# Fitting a nanobody to a PRD domain

The surface this nanobody covers is mostly helical, with positively charged side chains beside a patch of aliphatic and aromatic ones, and a loop bearing a glutamate and a leucine. It belongs to a PRD domain-containing protein from Thermoanaerobacteraceae. Every binding verdict here is a prediction, and the structures too are computed rather than measured.

Target sequence: MHAALENAGLSNTLKNTRLVSQLVATIENHIGKHIDRDSIDYLRLVTHLRFAIDRLEKNAPVSNELLASIKKKFKRAYNIAIQVSKVIENTLEKQVPEEEIGYIAIHIQRLINTI

Starting nanobody: QVQLVESGGGSVQAGGSLRLSCAASGVTSDDYIMGWFRQAPGKQREFVAAIDWDRGYTYYADSVKGRFTITRDNAKNTMYLQMDSLKPEDTAVYYCNALLLGSGPRLKSYWGQGTQVTVSS

Here is the predicted structure of the unmutated complex.
């Protein structure tokens, strides 16, 4: 029992690390530039994605008071976040709520603005 | 443990100005958005303005764009809303909000107690 739970936890950790790497590459492809892996914006993005994946795996609810403003003000970043969420959905076989897509879009907008 | 304290509300004639302040305490990182929402009697709470605390990016509702300016003072951990060219329809209770961005297992939003703004014609 304990060993099986530890092995399942390790397998999820490795899969989620690979997923996060794929998501970063997806973002780089859509924004058209390399993300500096030493930047604070990268660290915050990766940290957010890891917790977002965890929330999705646990079916934890999420709220976003800024969602309407994000969709209106950050259209490009929101559209890229939709593409990122499709990769997440295909890997985890779970729908990504629009509220979470909005948070991902904020991080993408920060990366766009660092040009 | 995050606490938000608003101040600066009051009464003013149309065309006048007010400056709201929101002092934050208990925040342990810069990865958050602070904002203002307002609620008029009989209406739903609506977004007014927000600022990305670390990056300084600002967001405005269309109804206040060009009249309201949001700023921050990192040293005082305080957000400001300068409200110019005030109209009677700006009358509402204004609430400070802090939204902690994805740095932990749960996203958290914190609210102040609100401050009344009254604009008379």

Numbering runs sequentially along each chain, without an antibody scheme. At the start, aspartates in the binder's CDR1 and CDR2 loops face target Arg44 and Arg110, leucines in CDR3 gather around target Tyr103, and the framework reaches target Glu65, Leu66 and Lys73. Each step mutates the current lead, the best binder design so far, and is judged against it.

## Step 1

Q: Do Asp31Val and Ser103Asn leave binding unchanged?

A: No, predicted binding falls sharply, and the starting design stays. Binder Asp31, in CDR1, lies against target Arg44 and forms a salt bridge with Arg110, while binder Ser103, in CDR3, has no stable contact. The variant cannot be placed reliably. Losing a negative charge beside arginines is a plausible cause, but the mutations are not separated.

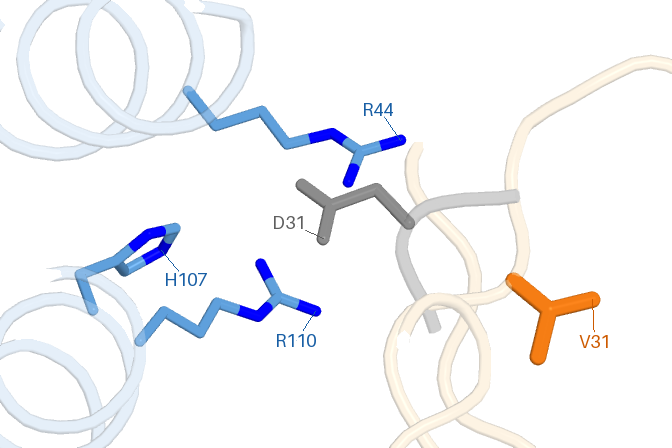
Asp31Val overlaid on the earlier pose, with the old side chain gray, the new one orange, and target Arg44, His107 and Arg110 blue. The close-ups each come from a single predicted structure, whose polar contacts are dashed; the text follows the consensus of the predictions, so the two can differ.

## Step 2

Q: Should Asp30Ser and Ser103Thr go into the affinity-maturation round?

A: Yes; they are predicted to boost binding, and both enter the current lead. In CDR1, Asp30 only grazes target Arg44, whereas the serine hydrogen-bonds to it. Binder position 103 still has no steady partner, and binder Thr58 gains a backbone hydrogen bond to target Lys73. The new bonds may help, though neither mutation can claim the gain alone.

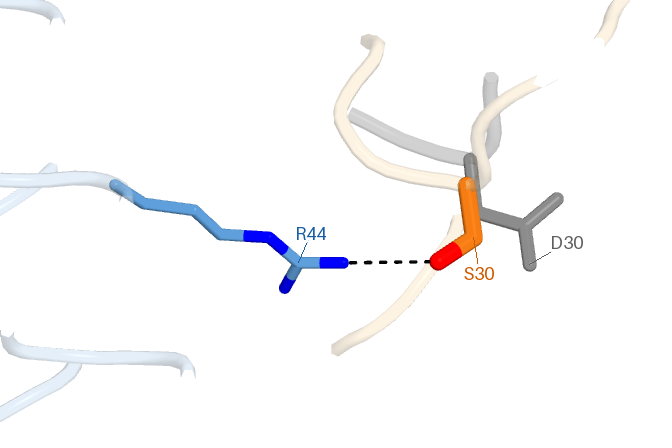
Asp30Ser beside target Arg44.

## Step 3

Q: Is Asp52Tyr with Gly104Phe something I'd regret ordering?

A: Probably; modelled binding gets much worse, so the pair is dropped. CDR2 Asp52 trades its salt bridge with target Arg110 for tyrosine packing against target Ile106. In CDR3, Gly104 skims target Phe51 and Arg55, and phenylalanine skims only Phe51. The binder also shifts. The added bulk seems a poor substitute for the charge pair.

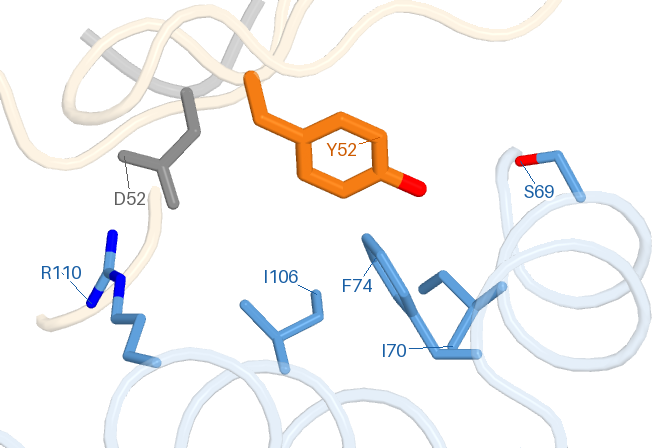
Asp52Tyr with target Phe74, Ile106 and Arg110.

## Step 4

Q: How do Asp31Glu and Leu99Val look for binding?

A: Poor; predicted binding deteriorates, and neither is kept. In the current lead, Asp31 forms salt bridges with target Arg44 and Arg110; the longer glutamate keeps only Arg44. In CDR3, Leu99 rests on target Tyr103, which the shorter valine hardly reaches. Either change in length could be responsible.

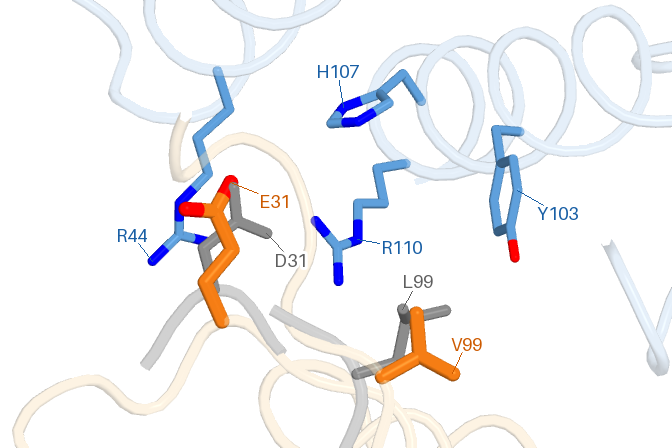
Asp31Glu and Leu99Val with target Arg44, Tyr103 and Arg110.

## Step 5

Q: Do Ile33Pro and Arg55Asn cost us anything in binding?

A: Yes, much of the predicted binding is lost, and the current lead stands. CDR1 Ile33 contacts target Leu66, while CDR2 Arg55 pairs with target Asp41 and lies against Arg110 despite their like charges. No dependable pose emerges for the variant. Proline may distort the backbone, and asparagine cannot supply the salt bridge.

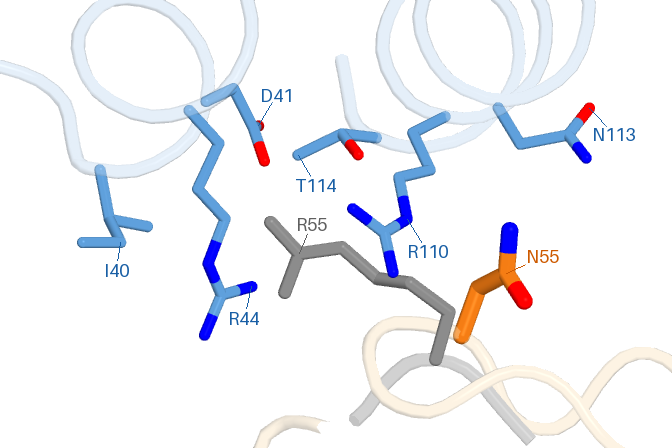
Binder Arg55Asn overlaid on the earlier pose, near target Asp41, Arg44 and Arg110.

## Step 6

Q: Do Arg55Gly and Leu107Pro make the nanobody bind better?

A: No, it is predicted to bind far worse, so both are discarded. Glycine removes the CDR2 side chain that pairs with target Asp41. Proline replaces a CDR3 leucine lying against target Tyr103 and the target's own Arg55. The variant's placement is too uncertain to show which loss matters more.

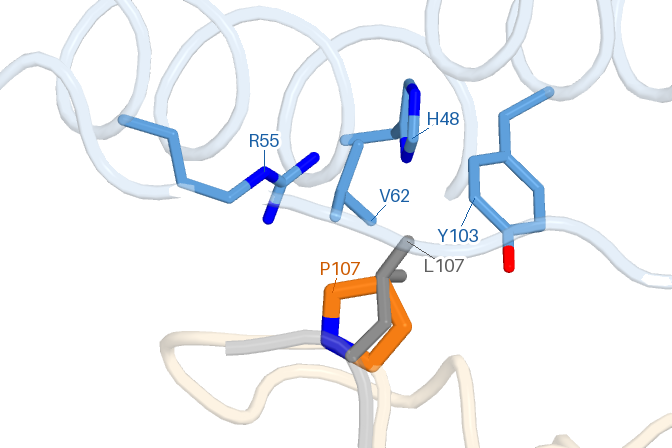
Leu107Pro with target His48, Arg55, Val62 and Tyr103.

## Step 7

Q: Do Asp31Gln and Tyr59Leu leave binding unchanged?

A: No, computed binding goes down, and the pair is set aside. Binder Gln31 still touches target Arg44 but, being neutral, forms no salt bridges. In CDR2, Tyr59 contacts target Ser69 and Phe74, whereas leucine contacts Lys73 and Phe74. Binder Tyr57 also loses its hydrogen bond to target Asn113. Weaker polar pairing may explain the decline.

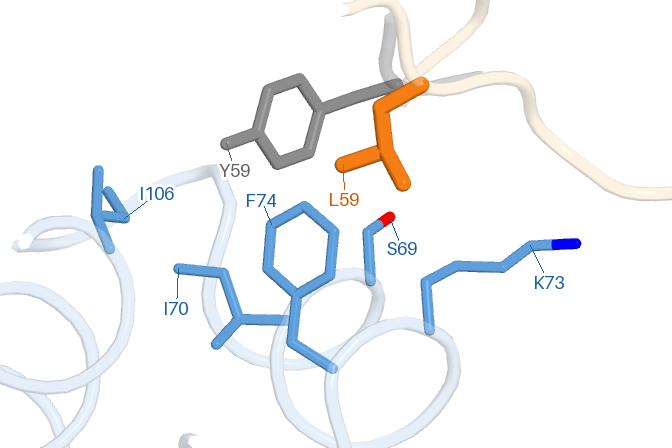
Tyr59Leu with target Ser69, Lys73 and Phe74.

## Step 8

Q: Should Gly102Ser go into the affinity-maturation round?

A: No; it is expected to undermine binding. Neither residue at this CDR3 position makes a lasting target contact. Elsewhere, contacts rearrange: binder Ser30 loses its hydrogen bond to target Arg44, and target Leu66 exchanges binder Ile33 for Phe37 and Leu99. The effect looks indirect, perhaps because glycine allows a loop shape that serine resists.

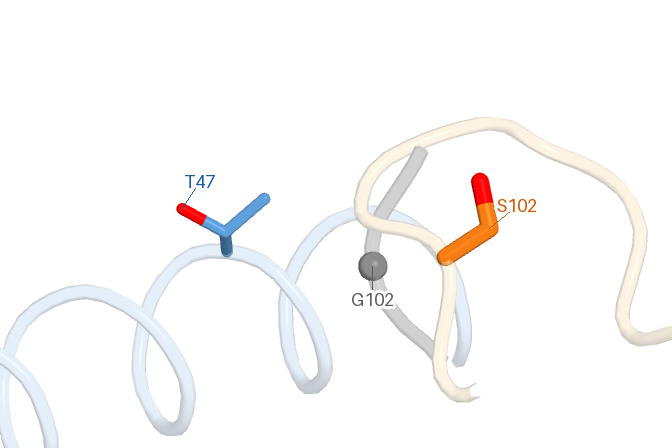
Gly102Ser with target Thr47.

## Step 9

Q: Would I regret ordering Asp31Gln with Ala50Met?

A: Probably; predicted binding gets worse, and the current lead stays. In CDR2, Ala50 scarcely reaches target Leu66, while methionine settles against Leu66 and Phe74. Binder Gln31 still touches target Arg44 and hydrogen-bonds to Arg110, but the aspartate's salt bridges are gone. The extra packing may not repay that loss, though methionine's own effect is unknown.

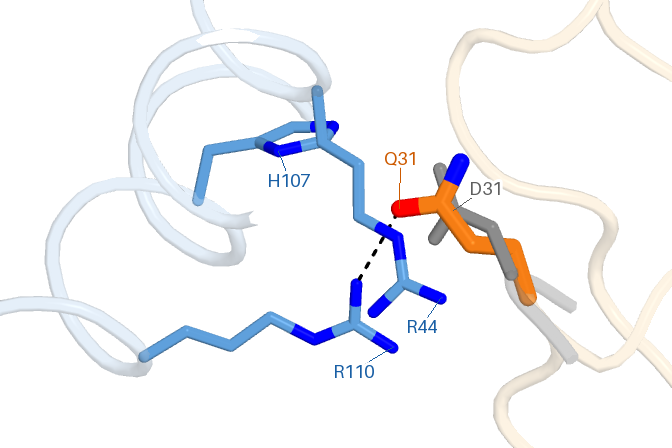
Asp31Gln with target Arg44, His107 and Arg110.

## Step 10

Q: How does Tyr57Asp look for binding?

A: Promising: predicted binding improves, and Asp57 joins the current lead. The CDR2 tyrosine lies against target Arg110 and Asn113, hydrogen-bonding to the latter. Aspartate keeps the Asn113 interactions and gives up the Arg110 packing. The pose shifts, and binder Arg55 gains a hydrogen bond to the backbone of target Arg110. A small acidic residue plausibly suits this positive neighbourhood.

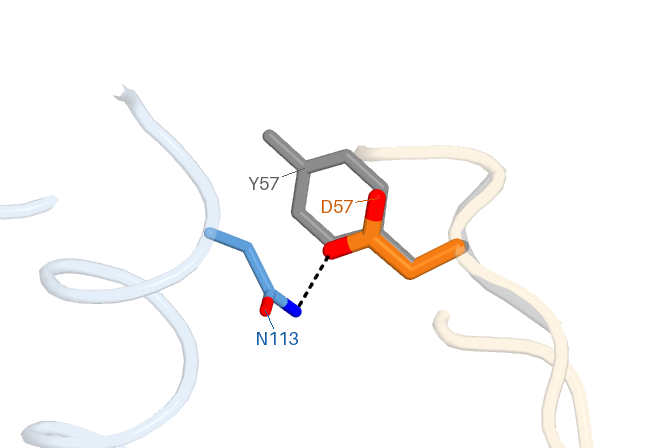
Tyr57Asp beside target Asn113, with the old binder overlaid on the new pose.

## Step 11

Q: Do Leu100Pro and Gly104Lys cost us anything in binding?

A: Yes, the predicted loss is large, and neither goes forward. CDR3 position 100 has no steady partner before or after. Binder Gly104 brushes target Phe51 and Arg55, and lysine brushes only Phe51. These contacts do not explain the drop; an altered loop shape is one possibility.

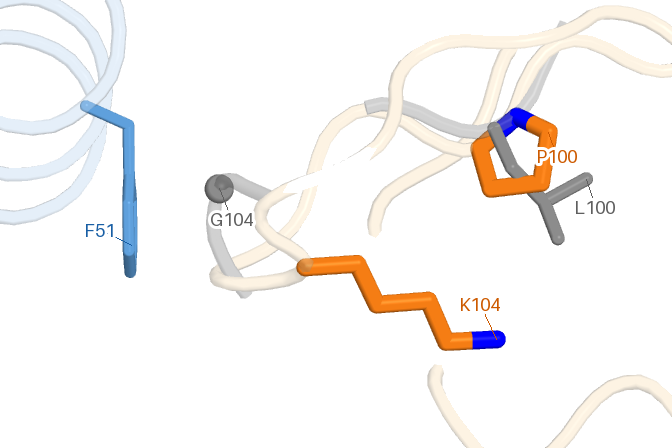
Gly104Lys and Leu100Pro with target Phe51.

## Step 12

Q: Does Tyr59Leu alone make the nanobody bind better?

A: No, predicted binding stays about the same, so the tyrosine remains. Leucine preserves this CDR2 position's contact with target Phe74, loses a hydrogen bond to Asn113 and adds packing against Lys73. This tolerance points toward Asp31Gln as the problem in step 7, although the current lead has changed since then.

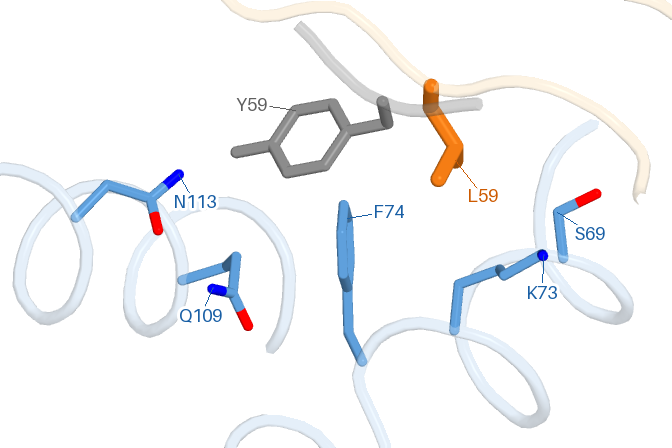
Tyr59Leu with target Lys73, Phe74 and Asn113.

## Step 13

Q: Does Leu99Phe leave binding unchanged?

A: No, modelled binding drops steeply, and leucine stays. Phenylalanine keeps this CDR3 position's contacts with target Leu66 and Tyr103 and adds Ile106, while binder Trp111 loses touch with target Leu66. The contacts alone hardly account for so large a fall. The rigid ring may fit this hydrophobic patch less comfortably than leucine.

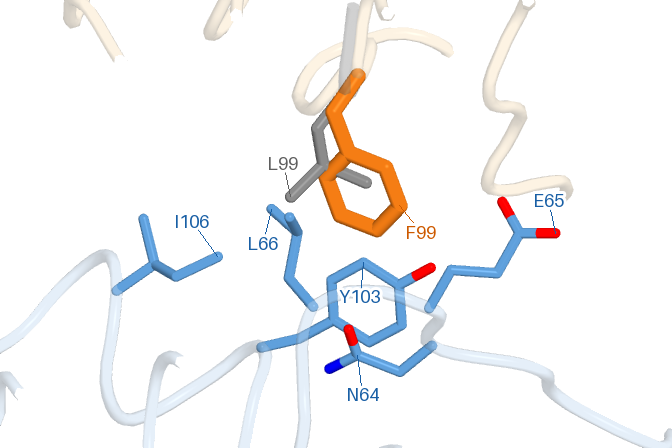
Leu99Phe with target Leu66, Tyr103 and Ile106.

## Step 14

Q: Should Ile33Pro, by itself, go into the affinity-maturation round?

A: No; it is predicted to undermine binding severely, and the variant finds no reliable pose. In the current lead, CDR1 Ile33 only grazes target Ile106, so the damage is probably structural: proline restricts the backbone and lacks an amide hydrogen. This mutation could account for step 5, without clearing Arg55Asn.

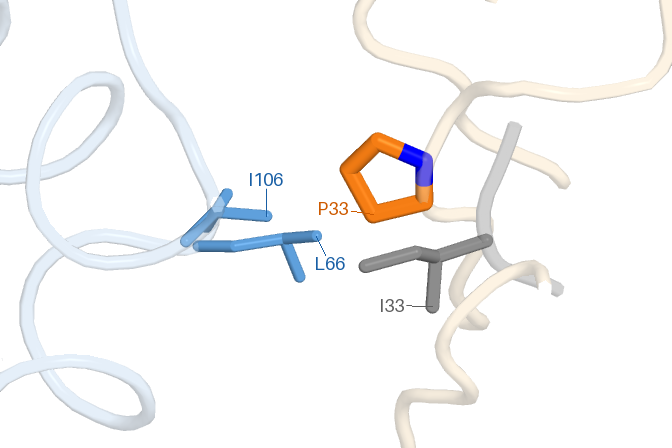
Ile33Pro with target Leu66 and Ile106.

## Step 15

Q: Is Leu107Tyr something I'd regret ordering?

A: Probably; computed binding gets worse, and the mutation is dropped. Like the CDR3 leucine, tyrosine rests against target His48 and Tyr103, and it adds a hydrogen bond to His48. However, binder Leu101 loses its contact with target Tyr103. The larger ring may win its bond at the expense of neighbouring packing.

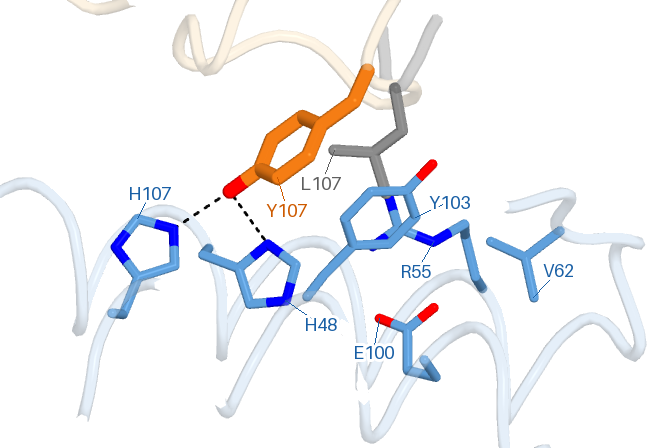
Leu107Tyr with target His48, Arg55 and Tyr103.

## Step 16

Q: How do Pro105Ser and Ser109Arg look for binding?

A: Poor; predicted binding weakens, so neither CDR3 mutation is kept. Binder position 105 exchanges packing against target Phe51 for a backbone hydrogen bond to target Arg55. At binder position 109, a hydrogen bond to target Glu65 becomes a salt bridge, and the overall pose moves. The new polar contacts may not make up for proline's packing and rigidity.

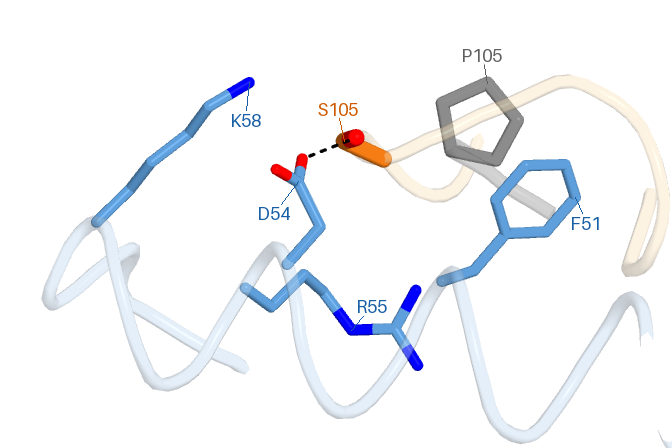
Pro105Ser with target Phe51 and Arg55.

## Step 17

Q: Does Asp31Glu alone cost us anything in binding?

A: Yes, the predicted cost is heavy, and aspartate stays. Glutamate retains the CDR1 salt bridges to target Arg44 and Arg110, so its direct contacts do not explain the result. Elsewhere, packing is lost between binder Asp57 and target Asn113, and between binder Trp111 and target Leu66. Accommodating the extra methylene may strain the wider fit.

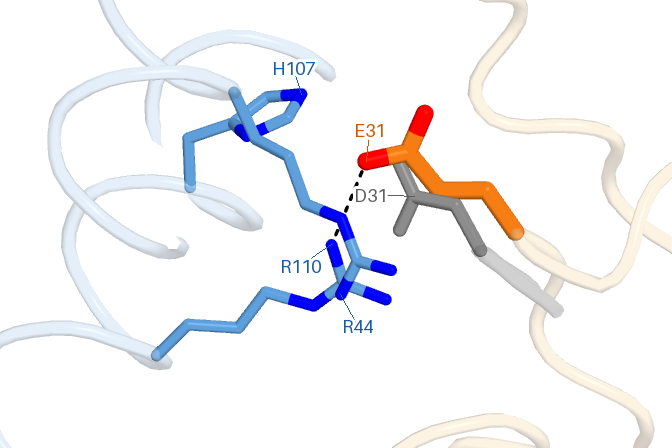
Asp31Glu with target Arg44, His107 and Arg110.

## Step 18

Q: Does Asp57Leu make the nanobody bind better?

A: No, it is predicted to bind worse, and the current lead holds. Leucine at this CDR2 position still touches target Asn113, but its side chain cannot hydrogen-bond. Binder Arg55 also loses its bond to the backbone of target Arg110. This suggests that aspartate contributes through polarity or charge, beyond being smaller than tyrosine.

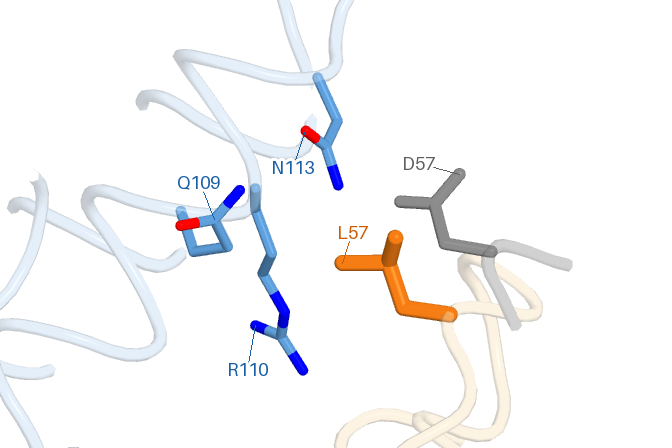
Asp57Leu with target Gln109, Arg110 and Asn113.

## Step 19

Q: Does Leu99Ala leave binding unchanged?

A: No, predicted binding goes down, and leucine is retained. The CDR3 leucine lies against target Leu66 and Tyr103, whereas alanine only just reaches Leu66. Binder Ser109 also loses its hydrogen bond to target Glu65. Alanine probably leaves the hydrophobic patch underfilled, and together with the phenylalanine result, this suggests a narrow size preference.

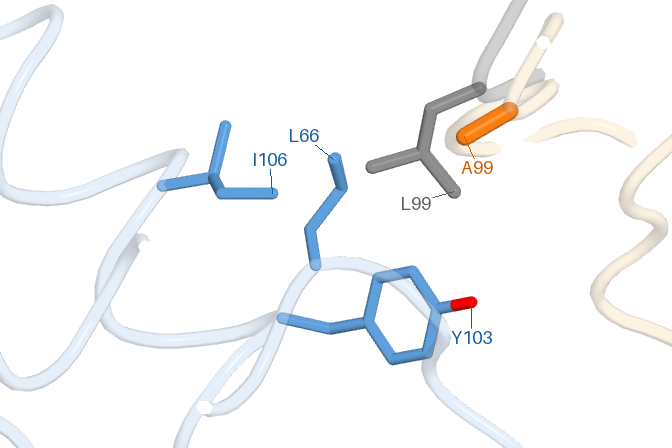
Leu99Ala with target Leu66, Tyr103 and Ile106.

## The resulting design

The best design overall comes from step 10 and carries Asp30Ser, Tyr57Asp and Ser103Thr. It is predicted to bind far better than the starting nanobody, and its interface is modelled with confidence.

Final sequence: QVQLVESGGGSVQAGGSLRLSCAASGVTSSDYIMGWFRQAPGKQREFVAAIDWDRGDTYYADSVKGRFTITRDNAKNTMYLQMDSLKPEDTAVYYCNALLLGTGPRLKSYWGQGTQVTVSS

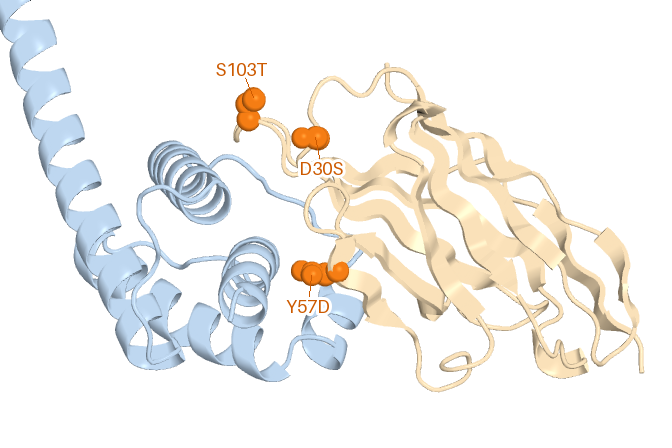
The final complex, with the target pale blue, the binder pale orange and the side chains that differ from the start as orange spheres.

## What this target wants from a binder

The predictions favor short acidic side chains facing target Arg44 and Arg110, supplied by binder Asp31, Asp52 and Asp54. At position 31, even glutamate fares badly. Nearby, binder Arg55 pairs with target Asp41, and binder position 57 does better with aspartate against target Asn113 than with tyrosine or leucine. Binder Ser30 and Thr103 are supported only as a pair.

Around target Leu66, Tyr103 and Ile106, the predictions favor the binder's leucines at 99 and 107, with Leu101 alongside and Pro105 against target Phe51. Binder position 59 accepts either tyrosine or leucine against target Phe74. Framework Phe37, Phe47, Tyr60 and Trp111 extend the interface over target Glu65, Leu66 and Lys73, though no step tests them.

The predictions argue against proline at binder position 33, serine at 102, shrinking or enlarging Leu99, and tyrosine at 107. Variants that remove the charge of binder Asp31, Asp52 or Arg55, or put proline at 100 or 107, also do worse, though always with a second mutation present. Overall, predicted binding seems to depend more on matching charge and side-chain size than on adding contacts.